Nanobody substitutions against a DUF5615 family PIN-like protein

Target, a DUF5615 family PIN-like protein: MKLLLDECIDRKLAKEFVGYEVKTVSQMGWAGTKNGQLLALAAAEFDIFITVDRNLSFQQNLPEFDIAVIVLQASSNRLADLTPLIPKVLGALPTAINGQAIVIGK

Starting nanobody binder, numbered sequentially along the chain: EVQLVESGGGLVQPGGSLRLSCTASGMTGSINAMGWYRQAPGNQRELAATIYSSGRTFYADSVKGRFTISRDKNTVYLQMNSLKPEDTAVYYCHLLDQIGRGWVEFYWGQGTQVTVSS

The two are predicted to dock like this:
């Protein structure tokens, strides 16, 4: 299972996914790519896209993409605020379905 | 606010049975799935069983054939038969609340202790 972290997510968060192959949008050279194009690129190479993006227009097109999305819903995008969500993220990964977004909050 | 209330945990001898139940309330959407995670001491929380709104089920290999999941409206049940010491864990009710087209919200409950020992 291959995970892609959105560019706004601190790359240090990748260490929390022990046993997974994890890349960031920046490591792939995809920084600044618009959401629809980014999901199309990610679907070719990754199983899960992890983001903090709460844009509802992004949600409207999600079933068209062959990738699952996890949306982190924290008080900020800081590592200290995202790290507490990781147990739920790890629990949700087995339930992830292509074309679906799983919202994970406190 | 979503709430998940688990019950049915307890102490049982190897080979025994328990039935867990969990009632969900406060959802803003409809139930996409309900199920059970479990966490043994020193381990990560793992998915044990799930039942989807379609009626489709999933079981972890470690419980397959011994556990049966079912749901009646907002209440999910886990019938646990032929219990083993390795089934000892805190069992957490789990909910995927459908909040939009293609969008679900992930919850788990406070947990109920299941102990299998002589």
């Amino acid at each position: 299972m291959k995970l892609l972290l959105d560019e706004c997510i601190d790359r240090k968060l990748a260490k929390e996914f022990v046993g997974y192959e994890v890349k960031t949008v920046s490591q792939m050279g995809w920084a600044g790519t618009k959401n629809g194009q980014l999901l199309a690129l990610a679907a070719a190479e990754f199983d899960i896209f992890i983001t903090v993006d709460r844009n509802l227009s992004f949600q409207q097109n999600l079933p068209e993409f062959d990738i699952a999305v996890i949306v982190l819903q924290a008080s900020s995008n800081r590592l200290a605020d995202l790290t507490p969500l990781i147990p739920k993220v790890l629990g949700a990964l087995p339930t992830a379905i292509n074309g679906q977004a799983i919202v994970i909050g406190k | 606010e979503v709430q998940l209330v688990e019950s049915g945990g307890g102490l049982v001898q190897p080979g025994g049975s328990l039935r867990l139940s969990c009632t969900a309330s406060g959802m803003t959407g409809s139930i996409n799935a309900m199920g059970w995670y479990r966490q043994a001491p020193g381990n990560q929380r793992e998915l044990a069983a799930t039942i989807y709104s379609s009626g489709r089920t999933f079981y972890a290999d470690s419980v397959k054939g011994r556990f049966t999941i079912s749901r009646d409206k907002n209440t999910v049940y886990l019938q646990m038969n032929s219990l083993k010491p390795e089934d000892t864990a805190v069992y957490y009710c789990h909910l995927l609340d459908q909040i939009g087209r293609g969008w679900v919200e992930f919850y788990w409950g406070q947990g109920t202790q299941v102990t299998v020992s002589s």

All structures and outcomes here are computed predictions, not measurements, and real binding may differ.

If I99->V + F106->L goes into the starting binder, is the predicted complex more or less stable? Much less stable. In the binder's CDR3 loop, F106 originally lies against target K88, G91, A92 and I102, while I99 only grazes target V103. The variant cannot be placed reliably, so losing the aromatic ring is a plausible but unproven cause. The starting binder remains the best design so far.

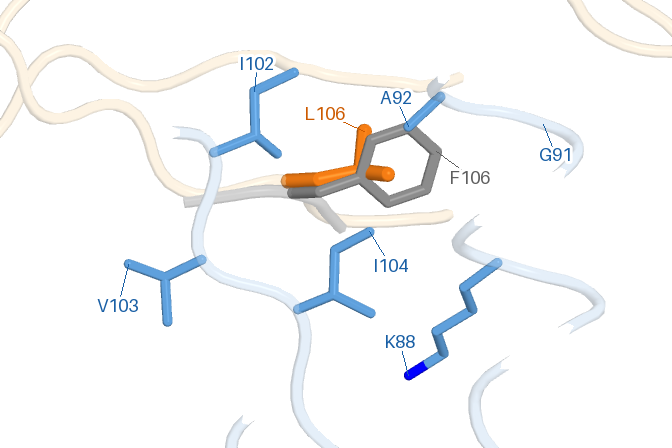
Binder F106->L near target K88, G91, A92 and I102, with the old side chain gray, the new one orange and target residues blue. Each close-up shows one of several predicted models, with close polar atoms joined by dashes; some don't hold up in repeat predictions, and the text doesn't count them.

Does N32->Q + R101->D + F106->M improve the fit to the target? No, predicted binding worsens greatly, and the variant is dropped. Beforehand, binder N32 only brushes target Q100, and binder R101 skims target Q59, Q60, N61 and P63. Replacing the well-packed F106 seems the likelier cause, but there is no dependable structure to check.

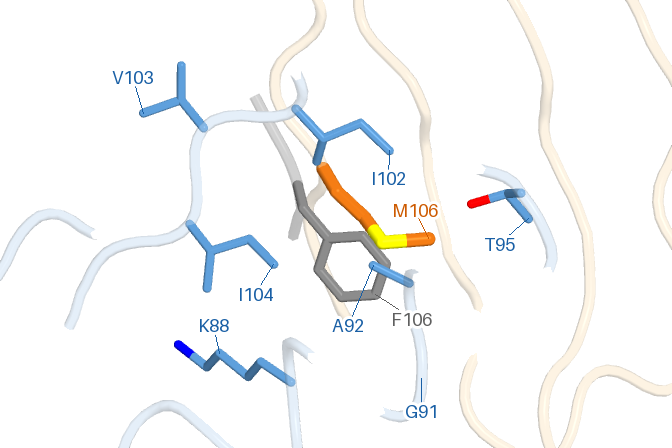
Binder F106->M near target K88, G91, A92 and I102.

Is G102->Y + F106->W likely to strengthen binding? No, it is predicted to weaken it severely, so the starting binder stays. Binder G102 and F106 form backbone hydrogen bonds with target A101 and V103, respectively. Bulkier side chains might disturb this strand pairing, although the variant's position is too uncertain to tell.

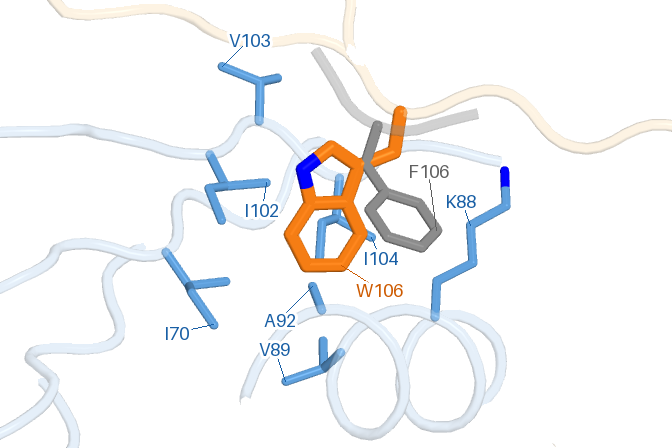
Binder F106->W, laid onto the earlier design's pose, near target K88, V89, A92 and I102.

How is predicted binding affected by Y52->R + R101->I? Positively. In CDR2, binder Y52 has no lasting contact, whereas R52 rests against target I97, perhaps helped by arginine's long, flexible chain. Binder I101 gives up the faint contacts of R101. Either substitution could be responsible, and both are carried forward in the best design so far.

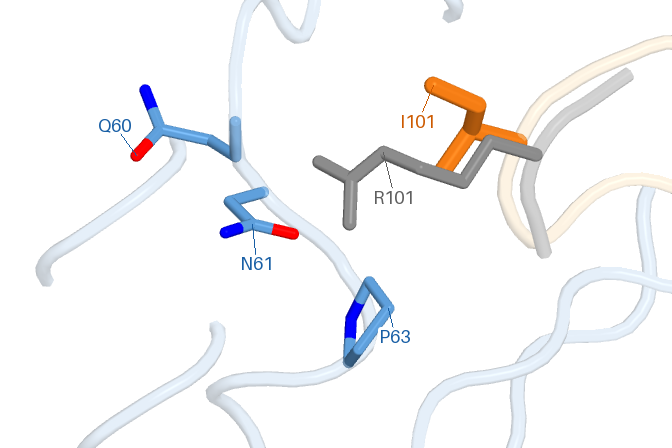
Binder R101->I near target Q60, N61 and P63.

Is it true that L96->F + F106->M would impair recognition relative to the best design so far? True, predicted recognition is badly impaired, and neither is kept. Binder F96 reaches target T95 and I102, where leucine has no steady contact, and binder W103 gains target S57. Binder M106 keeps the backbone bond but trades target K88 and G91 for I104. The added contacts apparently cannot replace a flat ring against the target helix.

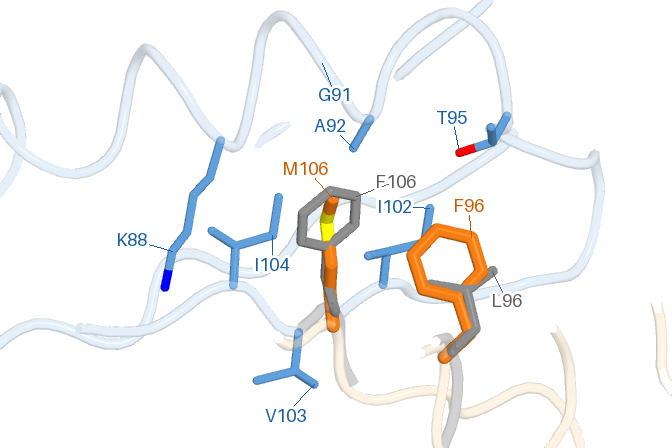
Binder L96->F + F106->M near target K88, G91, T95 and I102.

Would you expect L96->H + I99->L to loosen the binder's hold? Yes, the modelled hold loosens sharply, and the pair is discarded. Neither original residue does much at the interface, and the variant has no trustworthy placement, so the contacts do not explain this round.

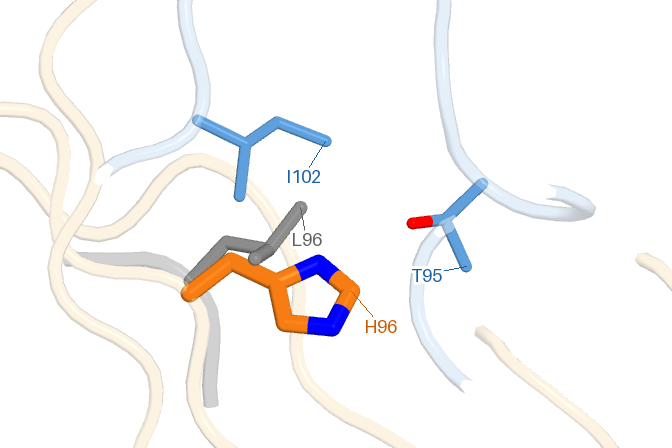
Binder L96->H, laid onto the earlier design's pose, near target T95 and I102.

With N32->D + G102->N + W103->I in the binder, is the complex expected to be more or less stable? More stable. Binder N102 keeps the backbone bond to target A101 and, unlike glycine, has a side chain to set against target P63. Binder W103 lies against target L56, L62, V71, A101 and V103, while the smaller I103 meets target S57 and F58, a plausible match for a compact hydrophobic group. Binder D32 still just grazes target Q100, and binder R52 gains a hydrogen bond to the target T95 backbone. All three substitutions are carried forward, their separate effects unknown.

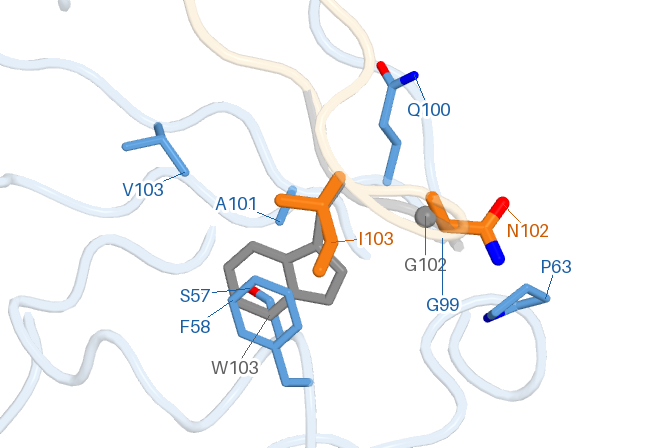
Binder G102->N + W103->I near target S57, F58, P63 and A101.

Does L96->M + I103->V improve complementarity at the interface? No, computed binding becomes far worse, so neither is adopted. Binder L96 lightly touches target T95 and I102, and binder I103 sits against target S57 and F58. Valine may be too short for that patch, but the variant's contacts cannot be read with confidence.

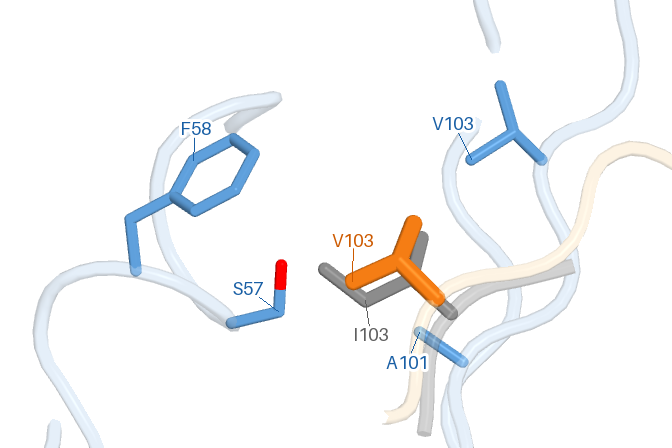
Binder I103->V near target S57, F58, A101 and V103.

Is S30->G + E105->Y likely to strengthen binding? Yes, stronger binding is predicted, and both join the best design so far. Binder position 30 has no steady contact before or after, and binder Y105 leans on target V103 just as glutamate does. An aromatic ring may suit that nonpolar neighbor better than a charged group, though the contacts alone do not explain the gain.

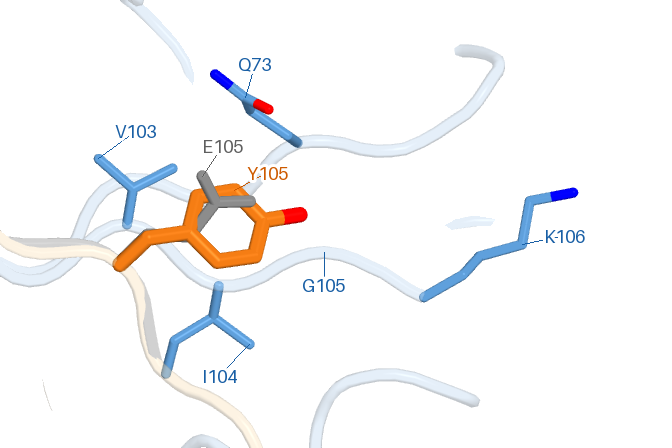
Binder E105->Y near target Q73, V103 and I104.

How does R52->Y + F106->I affect predicted binding? Very negatively, and both are set aside. Binder Y52 touches target I97 but lacks arginine's hydrogen bond to target T95. Binder I106 loses target K88 and G91, and binder W108 loses target P87. New contacts from binder L47 to target P94 and T95, and from binder I103 to target A101, seem unable to compensate.

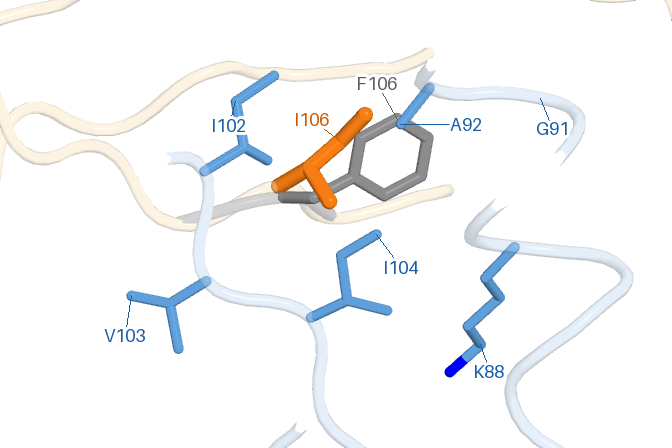
Binder F106->I near target K88, G91, A92 and I102.

I99->L + I103->V + V104->L would impair recognition of the target: true or false? True, modelled recognition suffers, and the best design so far stands. In the binder, L99 loses a faint touch on target V103, the new valine loses target F58 and only skims target S57, and L104 loses target Q100. The backbone bonds of position 104 survive, which suggests poorer side-chain fit as the cause.

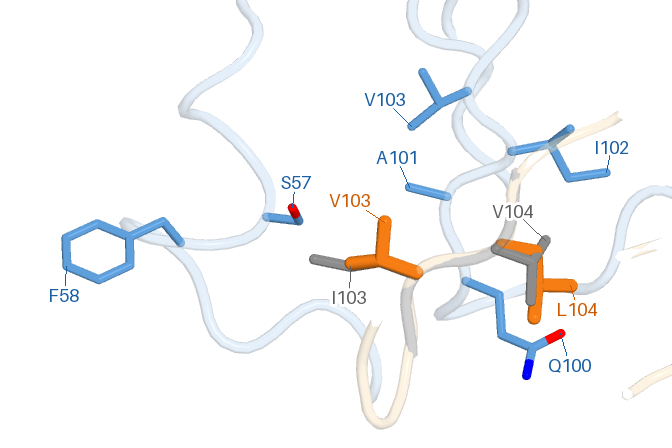
Binder I103->V + V104->L near target S57, F58, Q100 and I102.

Would you expect I103->H + V104->I to loosen the binder's grip? Yes, the predicted grip is far looser, and neither is retained. Binder H103 stays against target S57 and F58 and adds a hydrogen bond to that serine. Binder I104 keeps its backbone bonds but loses valine's packing with target Q100 and I102. That loss, or the cost of burying a polar histidine, may outweigh the new bond.

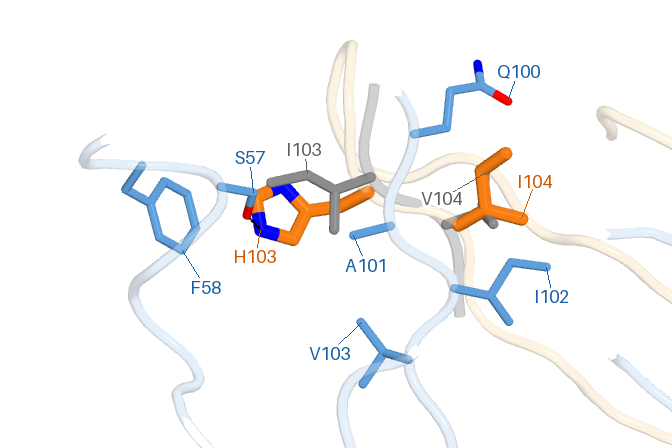
Binder I103->H + V104->I near target S57, F58, Q100 and I102.

If Y105->F + F106->M goes into the binder, is the modelled complex more or less stable? Far less stable, so the pair is dropped. Binder F105 preserves tyrosine's contact with target V103, whereas binder M106 again loses target K88 and G91. This points toward position 106, although the missing tyrosine hydroxyl could also matter.

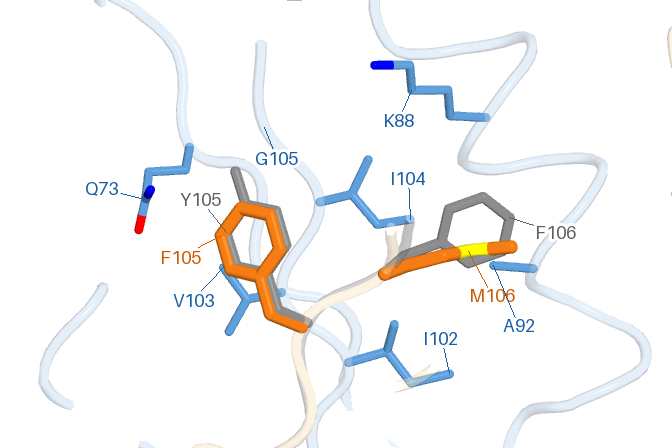
Binder Y105->F + F106->M near target K88, A92, I102 and V103.

Does D32->S + R52->F make the interface more complementary? No, predicted binding worsens, and neither is kept. Binder position 32 brushes target Q100 either way. Binder F52 makes no steady contact, and its ring cannot donate arginine's hydrogen bond to the target T95 backbone, a likely reason for the decline.

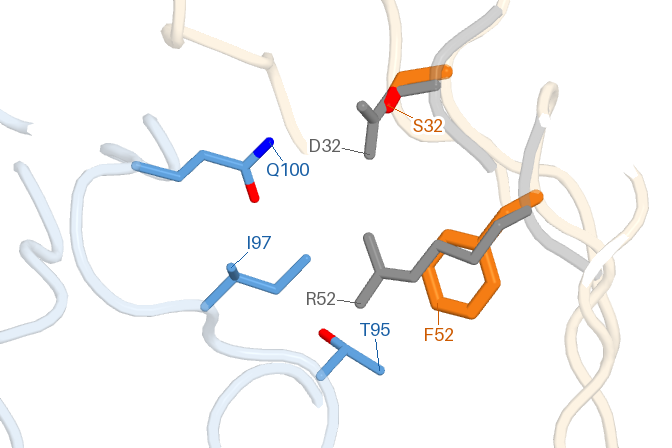
Binder D32->S + R52->F near target T95, I97 and Q100.

Is N102->P + I103->W likely to strengthen binding? No, it is expected to weaken it, leaving the best design so far unchanged. Binder P102 adds target Q59 and L62 to its contact with P63. Binder W103 leaves target S57 and F58 for R54, Q59, V71, A101 and V103, hydrogen bonding to Q59. Binder D32 and Y105 also gain hydrogen bonds, to target Q100 and R54 respectively. The broader contact does not explain the decline; proline's rigidity or leaving the target F58 patch might.

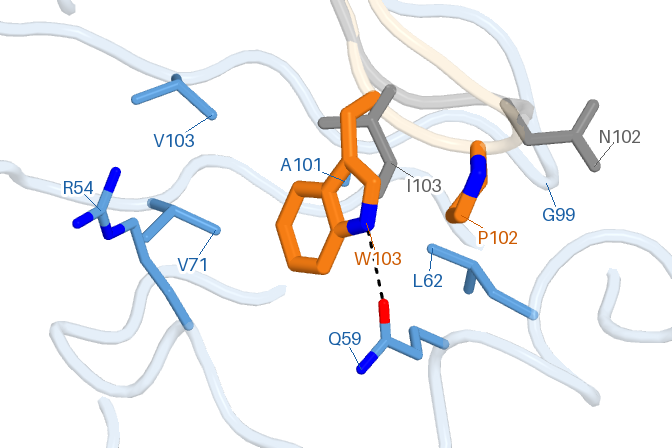
Binder N102->P + I103->W near target R54, Q59, L62 and V71.

How is computed binding affected by I99->V + F106->Y? Very negatively, and the variant is discarded. Binder V99 loses a marginal contact with target V103. Binder Y106 still meets target K88 and A92 but loses G91, I102 and I104, while binder L47 gains target P94. The added hydroxyl may fit poorly in this largely nonpolar site.

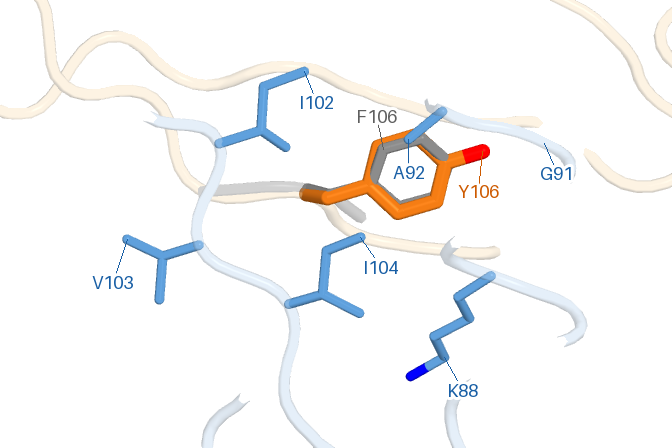
Binder F106->Y near target K88, G91, A92, I102 and I104.

The best design overall comes from round nine and carries S30->G + N32->D + Y52->R + R101->I + G102->N + W103->I + E105->Y. It is predicted to bind far better than the starting nanobody, with a confidently modelled interface.

Final sequence: EVQLVESGGGLVQPGGSLRLSCTASGMTGGIDAMGWYRQAPGNQRELAATIRSSGRTFYADSVKGRFTISRDKNTVYLQMNSLKPEDTAVYYCHLLDQIGINIVYFYWGQGTQVTVSS

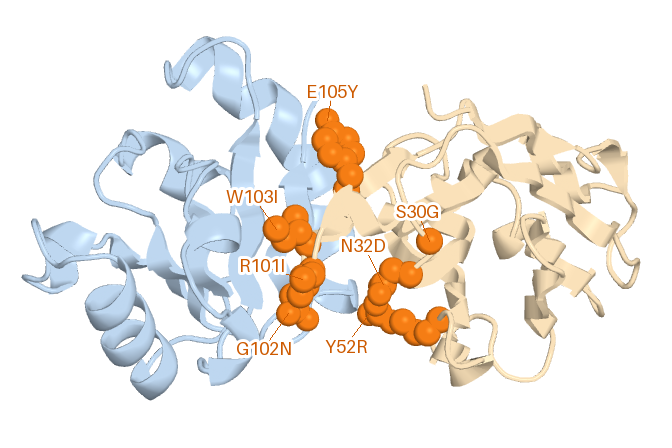
The whole final complex, with the target pale blue, the binder pale orange and side chains that differ from the start as orange spheres.

Against this target, the predictions favor a CDR3 that pairs with a target strand, with binder positions 102, 104 and 106 forming backbone hydrogen bonds along target A101 and V103. Phenylalanine appears best at binder 106, bridging the target helix at K88, G91 and A92 and the strand at I102 and I104. Every variant with leucine, methionine, isoleucine, tryptophan or tyrosine there fares far worse, though each also carries another substitution. Binder framework residues Y37 and W108 support the same helix, at target G91 and at P87 and K88 respectively.

Elsewhere in the binder, the predictions favor valine at 104 against target Q100 and I102, isoleucine at 103 against target S57 and F58, asparagine at 102 beside target P63, tyrosine at 105 over target V103, and arginine at 52 to reach the target T95 backbone. These preferences are inferred from combined substitutions. With that caution, they argue against replacing binder F106, enlarging binder V104, shortening binder I103, putting an aromatic ring at binder 52, or assuming that extra contacts make a better design.